# Shaping a nanobody against an RTX toxin-activating lysine-acyltransferase

This site on the RTX toxin-activating lysine-acyltransferase poses a problem of mixed chemistry. Its helices and loops present acidic and amide side chains alongside aromatic and aliphatic ones. Covering nonpolar surface is generally favorable, but stripping water from a nearby charged group is costly unless the binder replaces the lost hydrogen bonds.

Target sequence: MNTIRVVCPSCFPDKDWSESEVLGSMVWLWHHDTLRQDATLPEIIGFLMPPIKLRQFILFYDSDRPIGYISWANFNATAESLYKKSHFNLLDNEQYWNCGDRTWIIDYFAPFGDYKKILNLSREMFPRSVVRFLKHKELQSKERTVFLYRGIDVSRAEMHSWDQKYPLGIE

Starting nanobody: QVQLVESGGGLVQPRGSLRLSCAASGFTGGPSRSSWYRQAPGKEREMVSTINVVLDRINYSDSVKGRFTISRDNAKNTVYLHMNSLKPEDTAVYYCNARQRRENPWGQGTQVTVSS

This is the structural model for those sequences.
Amino acid sequence: MNTIRVVCPSCFPDKDWSESEVLGSMVWLWHHDTLRQDATLPEIIGFLMPPIKLRQFILFYDSDRPIGYISWANFNATAESLYKKSHFNLLDNEQYWNCGDRTWIIDYFAPFGDYKKILNLSREMFPRSVVRFLKHKELQSKERTVFLYRGIDVSRAEMHSWDQKYPLGIE
Amino acid sequence: QVQLVESGGGLVQPRGSLRLSCAASGFTGGPSRSSWYRQAPGKEREMVSTINVVLDRINYSDSVKGRFTISRDNAKNTVYLHMNSLKPEDTAVYYCNARQRRENPWGQGTQVTVSS
């Protein structure tokens, strides 16, 4: 069995990689999802290229096959408040992808069912990080629940302390 | 074959409320984009609201902002338009439109009449 391979320029700054190959793999993954396959090119580029150019992603492969990716933004308090409230769209607000210290998972996508595998690997790759994530997949949800996620070396108490240092989107 | 069926129109008094429904069938996994349009007699069809599920993006026309809300129930493949604070100028046939791949169907429309 082949080991899972990753492209993560922020984790491996000396390893060669290609923006066009990463984009191609991510678009190829989108094609396998019935909702995403109808996206227009401007939507695809506007959603995928900012994290690629900022090196704010992890792309996972099983052999030569892409299996999923995680992308994130680094929000300031303003961007966090906007993102939480509702239908805020990073496509129209590219300046917010990297504007602060509050890391949020923006996309977590594995169309073949490898969600748990890639998330577990990401916790090992960023063992000291704490991030936020909106628990949603439906726009009609009245309750957008913010979920905290922590690297493998972060205790629950440390995660709570981080959450208090960066109070969620009151402003 | 993909189909959209609107329902929920009717006669309502000014400042009243209605909820329109657009049930989608024949879409694999539901449409990626859904929209409400309206057309008053003698006028061009105009956009009321759009929802893009993939990008979590909603838009409203200026004439309905703050009064109308679009939402989607993925389990039922149904898009709703919640209309509040209705005005006589909201009187129109309301159409839903959806997109998936090469399919871009329209519903038959549902009449909304706000009595003056």
């Amino acid at each position: 069995m082949n080991t899972i391979r990753v492209v993560c320029p922020s984790c491996f700054p000396d390893k060669d990689w290609s923006e066009s190959e990463v984009l191609g793999s991510m678009v190829w993954l989108w094609h396998h999802d019935t909702l995403r396959q109808d996206a227009t090119l401007p939507e695809i580029i506007g959603f995928l290229m900012p994290p690629i150019k900022l090196r704010q992603f992890i792309l996972f492969y099983d052999s030569d096959r892409p299996i999923g990716y995680i992308s994130w933004a680094n929000f300031n308090a303003t961007a966090e408040s906007l993102y939480k409230k509702s239908h805020f769209n990073l496509l129209d607000n590219e300046q917010y992808w990297n504007c602060g210290d509050r890391t949020w998972i923006i996309d977590y996508f594995a169309p073949f069912g490898d969600y748990k595998k890639i998330l577990n690997l990401s916790r090992e790759m960023f063992p000291r990080s704490v991030v936020r994530f909106l628990k949603h997949k439906e726009l009609q949800s009245k309750e957008r629940t913010v979920f905290l996620y922590r690297g493998i070396d972060v205790s629950r108490a440390e995660m709570h302390s981080w959450d208090q240092k960066y109070p969620l989107g009151i402003e | 074959q993909v189909q959209l069926v609107e329902s929920g129109g009717g006669l309502v008094q000014p400042r009243g409320s209605l909820r329109l429904s657009c049930a989608a069938s024949g879409f694999t996994g539901g449409p990626s984009r859904s929209s409400w349009y309206r057309q008053a007699p003698g006028k061009e069809r105009e956009m009321v609201s759009t929802i893009n599920v993939v990008l979590d993006r909603i838009n409203y026309s200026d004439s309905v902002k703050g009064r109308f809300t679009i939402s989607r129930d993925n389990a039922k493949n149904t898009v709703y338009l919640h209309m509040n604070s209705l005005k006589p100028e909201d009187t129109a046939v309301y159409y839903c439109n959806a997109r998936q791949r090469r399919e871009n169907p329209w519903g038959q429309g549902t009449q909304v009449t706000v009595s003056s």

Residues are numbered sequentially along each chain, without an antibody numbering scheme. All structures and binding effects here are computed, and only experiments could confirm them.

Each design makes substitutions in the best design so far, which is initially the starting nanobody. The model cannot place that nanobody reliably on the target, so its contacts are unknown.

## The binder's three CDR loops

Design 1 makes N52Y/L55I/I58T, all in CDR2, at positions with no known partners on the target. Predicted affinity falls, and the substitutions are dropped. They add an aromatic ring, move an aliphatic branch and introduce a hydroxyl, but without a dependable structure the loss cannot be traced to any one of them.

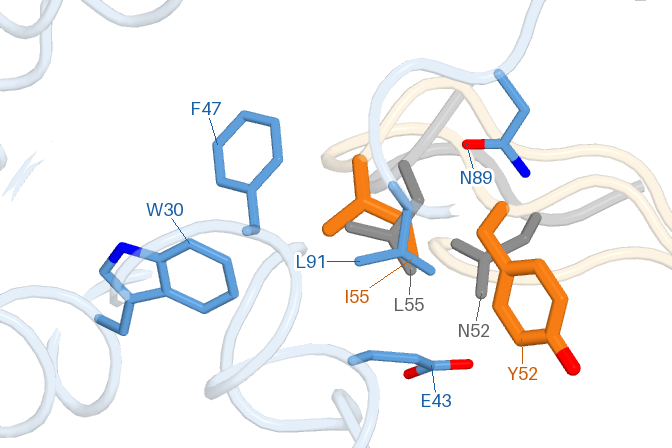
L55I and N52Y near target Trp30, Glu43, Phe47 and Leu91, with old side chains in gray, new ones in orange and target residues in blue. Only one of the repeated predictions is pictured each time, with dashes for its possible hydrogen bonds; only those that persist from model to model count as bonds in the text.

Design 2, T28Q/N52I/Q100H, alters one polar residue in each loop. It is about as likely to bind as the start, by the model, and is not kept. Its placement is still uncertain, so this says little about whether these positions tolerate change within a formed interface.

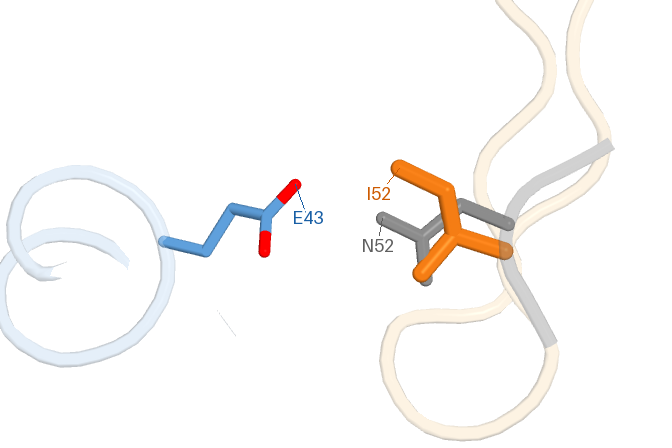
N52I beside target Glu43.

In design 3, L55H/Q100G/R101N replaces a CDR2 leucine and two long CDR3 side chains. The predicted effect is negative, and the start is retained. Lost hydrophobicity, lost charge or a more flexible CDR3 could each contribute, and no reliable contacts distinguish them.

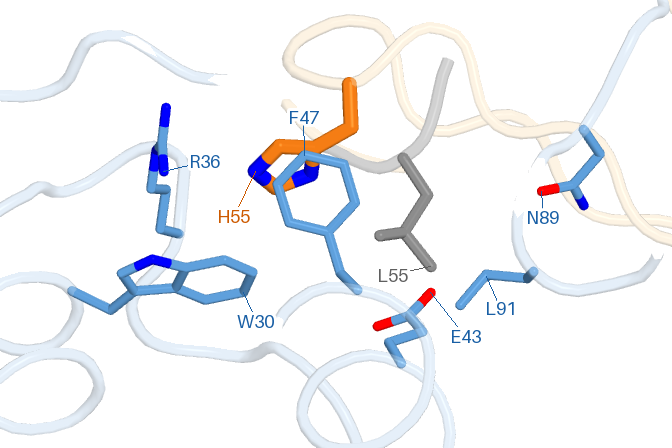
L55H among target Trp30, Arg36, Glu43, Phe47 and Leu91.

Design 4, T28G/S32D/R57Y, puts glycine and an acid into CDR1 and trades a CDR2 arginine for tyrosine. It is a poorer predicted binder and is set aside. A more negative nanobody may suit a site bearing carboxylates less well, although there is no settled pose to support that inference.

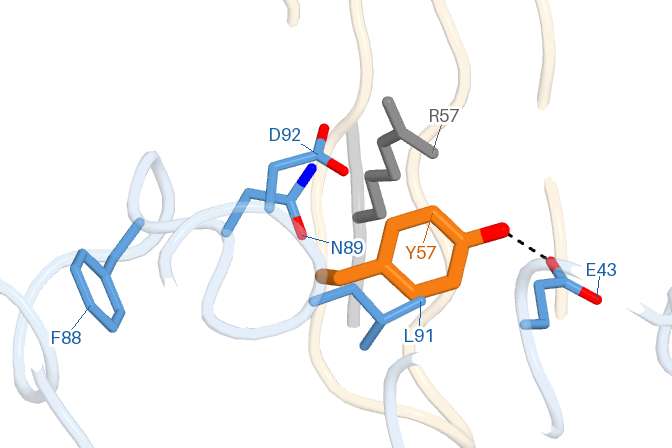
R57Y with target Glu43, Asn89, Leu91 and Asp92.

Design 5 combines S32H/N52G/L55M, enlarging a serine, removing an amide and replacing a branched side chain with a flexible thioether. The model finds it less likely to bind, so the start stands. The complex remains too uncertain to explain why.

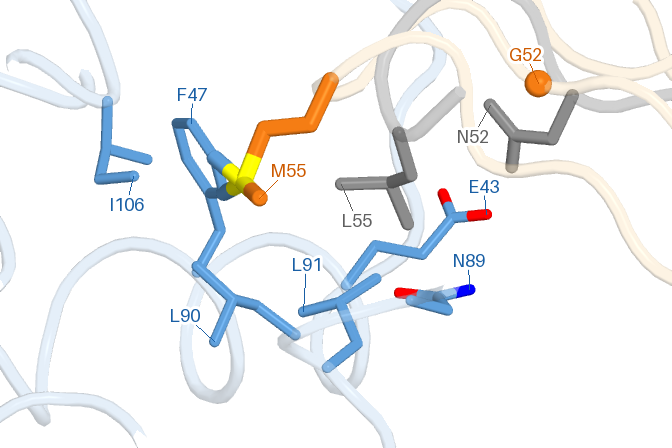
L55M and N52G near target Glu43, Phe47, Asn89 and Leu91.

Design 6 carries only R101H, exchanging a CDR3 arginine for a shorter, mostly neutral histidine. Predicted affinity is essentially unchanged, and the substitution is not adopted. The arginine's charge appears to add little in this background, which still lacks a defined binding mode.

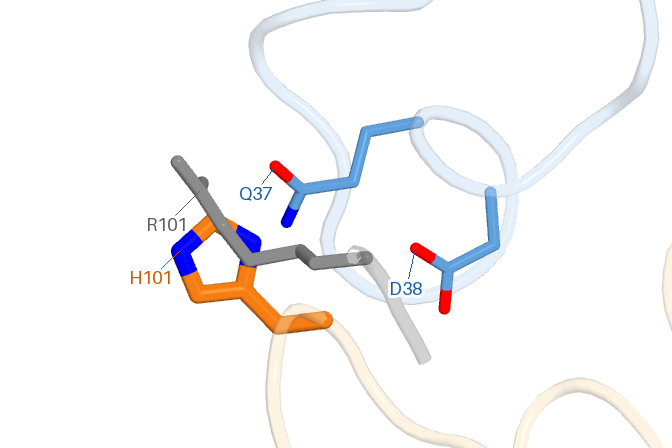
R101H beside target Gln37 and Asp38.

With G30K/I51V/L55Q, design 7 adds a charge to CDR1, trims an isoleucine and makes binder position 55 polar. Predicted affinity falls and nothing is carried forward. Again there are no trustworthy contacts to interpret.

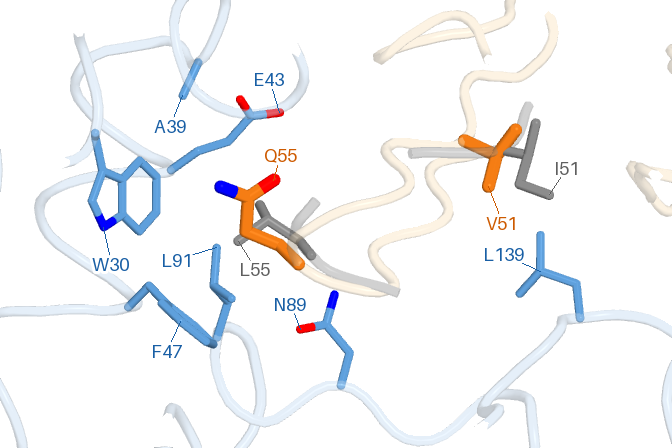
L55Q and I51V with target Trp30, Glu43, Phe47, Leu91 and Leu139.

Design 8 makes L55Q on its own. It too is a poorer predicted binder than the start and is discarded. Its orientation is unresolved, but the glutamine alone is enough to cause a loss, which suggests that binder position 55 prefers a hydrocarbon to an amide.

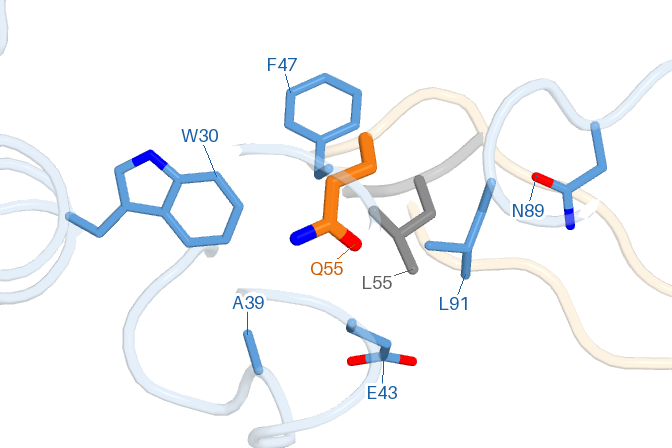
L55Q among target Trp30, Ala39, Glu43, Phe47 and Leu91.

Design 9, N52Y/I58T, repeats part of design 1 while leaving binder Leu55 intact. The predicted effect is negative, so the pair is rejected. These substitutions are unfavorable even without L55I, though no reliable structure shows whether the bulky tyrosine or the polar threonine matters more.

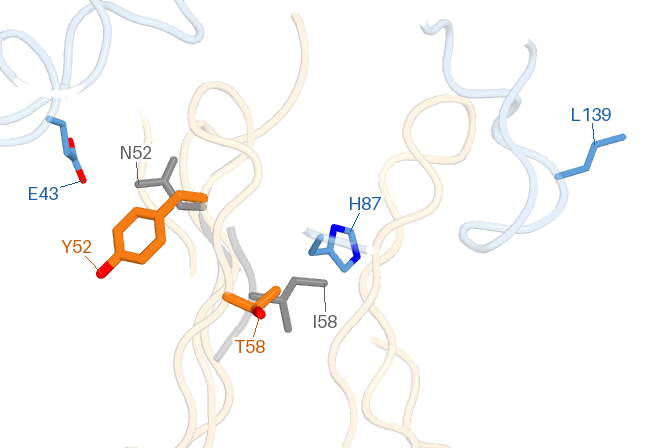
I58T and N52Y near target Glu43, His87 and Leu139.

Design 10 makes D56E/I58S/R101K, two charge-preserving swaps together with a serine in place of isoleucine. Predicted affinity holds about level, and the start remains the best design so far. With no firm placement, neutral substitutions cannot be told from ones that cancel.

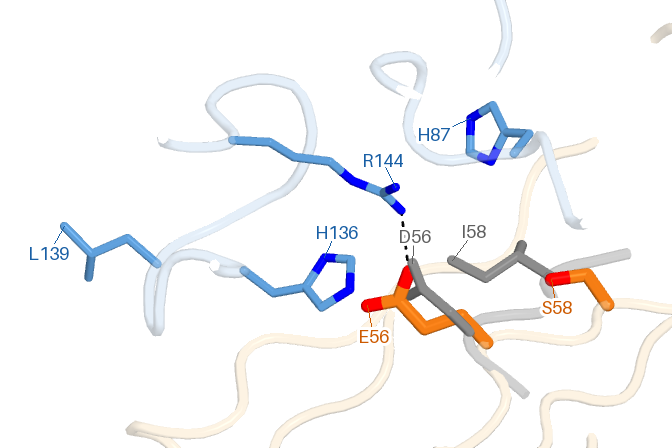
D56E and I58S with target His87, His136, Leu139 and Arg144.

In design 11, I51F/N52Y/R57E brings two aromatic rings into CDR2 and reverses a charge. It is less likely to bind, by the model, and is dropped. Extra bulk or repulsion from target acids is plausible, but the geometry is too uncertain to say.

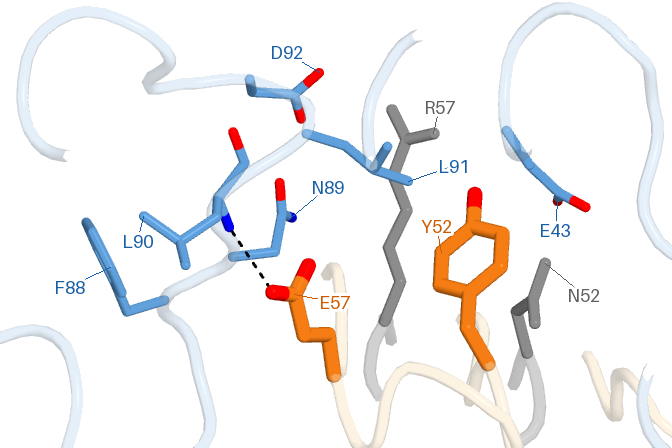
R57E and N52Y near target Glu43, Asn89, Leu91 and Asp92.

Design 12 makes R57H, replacing a CDR2 arginine whose contacts are unknown. Predicted affinity rises, and this becomes the best design so far. The nanobody now takes a defined pose, in which its His57 hydrogen-bonds to target Glu43 and lies against that residue and target Leu91. A compact ring that offers both a polar edge and a flat face probably suits this boundary between acid and hydrocarbon better than a long, flexible arginine.

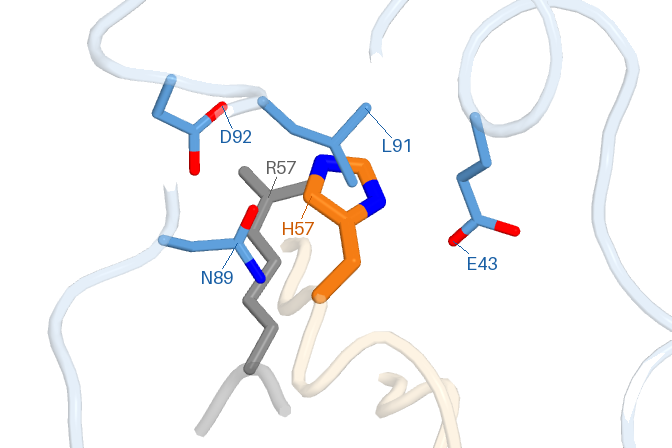
R57H with target Glu43, Asn89, Leu91 and Asp92.

## Around target Asp38 and Glu43

Design 13 adds R33H/N52S/R101H. Beforehand, binder Arg33 forms a salt bridge with target Glu43, and binder Asn52 rests against the same glutamate and hydrogen-bonds to it. Binder Arg101 only grazes target Thr34 and Asp38. The result is a far better predicted binder, and all three substitutions are carried forward.

The nanobody shifts on the target. Its His33 and Ser52 both hydrogen-bond to target Glu43, and the His33 ring sits against target Asp38, Thr40 and Glu43. Binder His101 meets target Gln37 and makes a backbone hydrogen bond with target Asp38. Elsewhere, binder Val53, Val54 and His57 gain contact with target Leu35, Ala39 and Asn89, respectively. In exchange, binder His57 leaves target Glu43, and binder Ser32 leaves target Leu35.

Shorter side chains may let the loops settle closer while still satisfying the glutamate, outweighing the lost salt bridge. No single substitution can take the credit, and R101H alone makes no clear difference in the starting background.

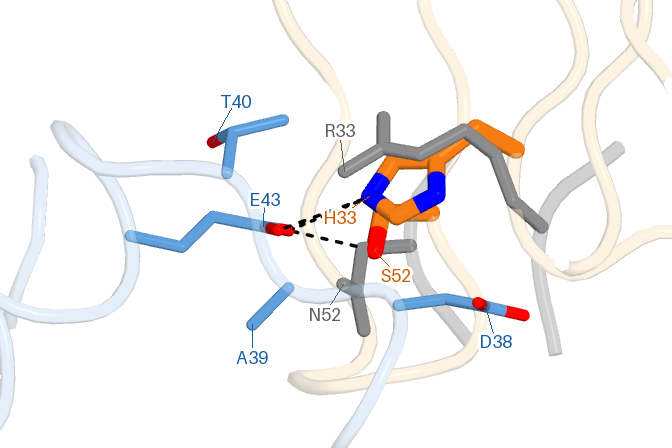
R33H and N52S beside target Asp38, Ala39, Thr40 and Glu43.

## The patch at target Trp30, Phe47 and Leu91

Design 14 makes S34L/L55V. Binder Ser34 has no persistent partner on the target, whereas binder Leu55 nestles against target Trp30, Glu43, Phe47 and Leu91 and has a backbone hydrogen bond with target Asn89. The predicted effect is positive, and both substitutions are kept.

Binder Val55 preserves the leucine's contacts, and Leu34 forms no lasting contact with the target, so the contacts do not explain the gain. The beta-branched valine might restrain CDR2, or the new leucine might improve packing within the nanobody, but their effects are not separated.

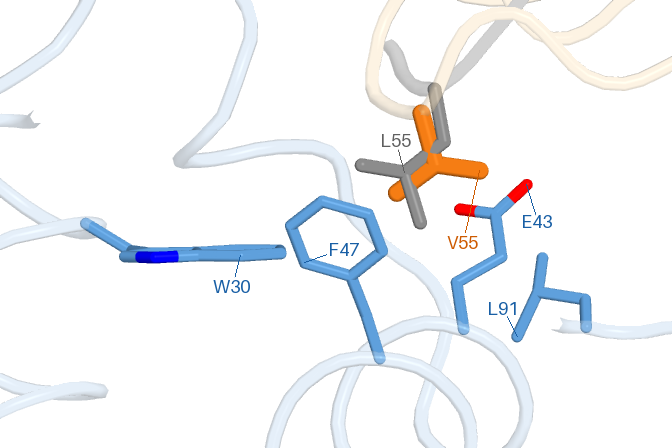
L55V among target Trp30, Glu43, Phe47 and Leu91.

## The polar residues of CDR2

Design 15 introduces D56G/H57Y/N104S. In the best design so far, binder Asp56 has a backbone hydrogen bond with target Asn89. Binder His57 lies against target Asn89, Leu91 and Asp92 and hydrogen-bonds to that aspartate, while binder Asn104 has no consistent contact. Predicted affinity falls, and the set is discarded.

Binder Tyr57 still touches target Asn89 and Leu91, but it hydrogen-bonds to the asparagine and loses target Asp92. Binder Gly56 merely brushes target Leu139. The backbone bonds linking binder positions 55 and 56 to target Asn89 disappear, as does a hydrogen bond from binder Ser32 to target Asp38. A flexible glycine beside a larger ring may unsettle the loop, though neither is tested alone.

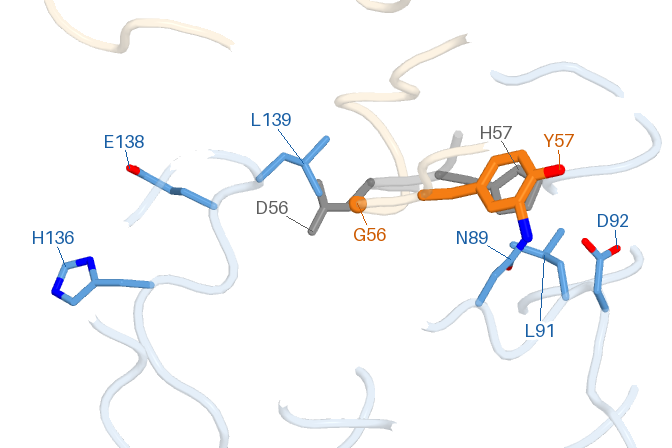
H57Y and D56G near target Asn89, Leu91, Asp92 and Leu139.

Design 16, S52D/D56E, replaces the binder serine that hydrogen-bonds to target Glu43 and the aspartate that has a backbone bond with target Asn89. By the model it is far less likely to bind, and it is rejected. The nanobody no longer has a reliable placement. Repulsion between binder Asp52 and target Glu43 is a likely cause, although the longer acid at binder position 56 may contribute.

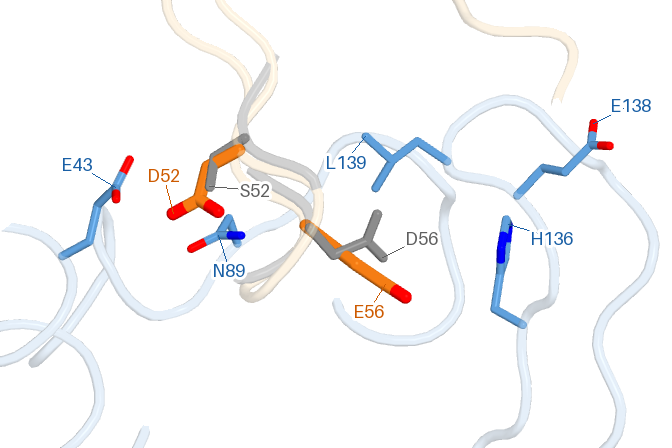
D56E and S52D with target Glu43, Asn89, Glu138 and Leu139.

Design 17 makes S52N, returning the serine that bonds to target Glu43 to the original asparagine. Predicted affinity falls sharply, so the serine stays. The defined pose is lost even though no charge is added. Asparagine can hydrogen-bond to this glutamate, as it does in design 12, so the likely explanation depends on context: the arrangement reached through designs 13 and 14 may leave room for a hydroxyl but not an amide.

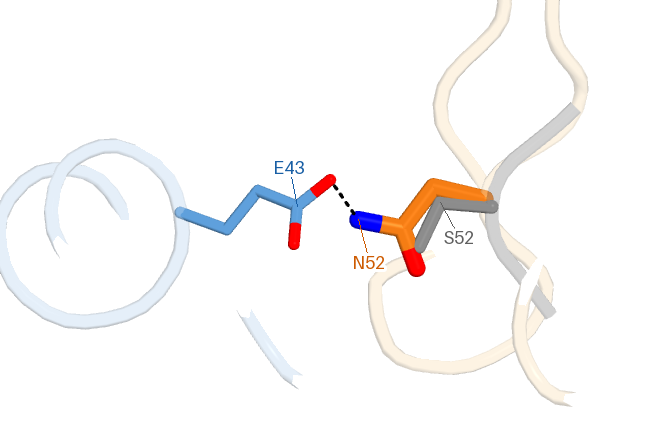
S52N beside target Glu43.

## The whole interface

The best design overall is design 14, carrying R33H/S34L/N52S/L55V/R57H/R101H. It is a far better predicted binder than the start, and its interface is modelled with moderate confidence.

Its sequence: QVQLVESGGGLVQPRGSLRLSCAASGFTGGPSHLSWYRQAPGKEREMVSTISVVVDHINYSDSVKGRFTISRDNAKNTVYLHMNSLKPEDTAVYYCNARQHRENPWGQGTQVTVSS

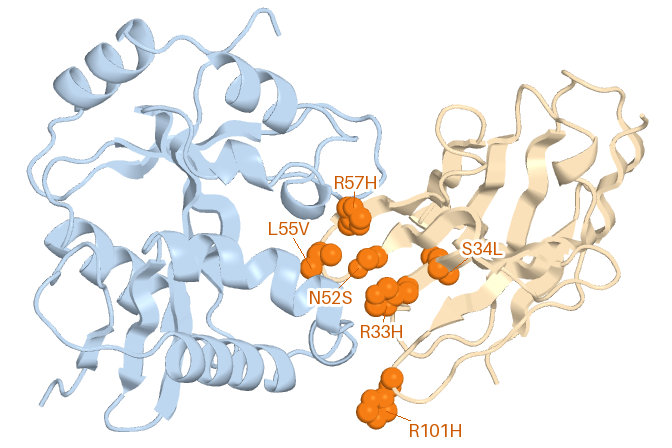
The whole final complex, with the target in pale blue, the binder in pale orange and side chains that differ from the start as orange spheres.

The predictions favor meeting this target's carboxylates with compact hydrogen-bonding side chains. Binder His33 and Ser52 engage target Glu43, binder His57 engages target Asp92, and binder Ser32 engages target Asp38. The evidence is most direct for serine at 52 and histidine at 57, where single substitutions isolate the effect.

The nonpolar surface is covered by aliphatic residues in CDR2. Binder Val55 sits against target Trp30, Phe47 and Leu91, binder Val53 and Val54 cover target Leu35, and binder Ile58 meets target Leu139. Hydrogen bonds involving backbone atoms also tie binder Val55 and Asp56 to target Asn89, and binder Arg99 and His101 to target Asp38.

In this arrangement, the predictions argue against a larger or acidic residue at binder position 52. They also disfavor glutamine at 55, tested in the starting background, and glycine at 56 together with tyrosine at 57, tested only within a larger set. They favor a CDR2 that keeps its backbone hydrogen bonds, with valines on the nonpolar surface and serine or histidine facing the acids.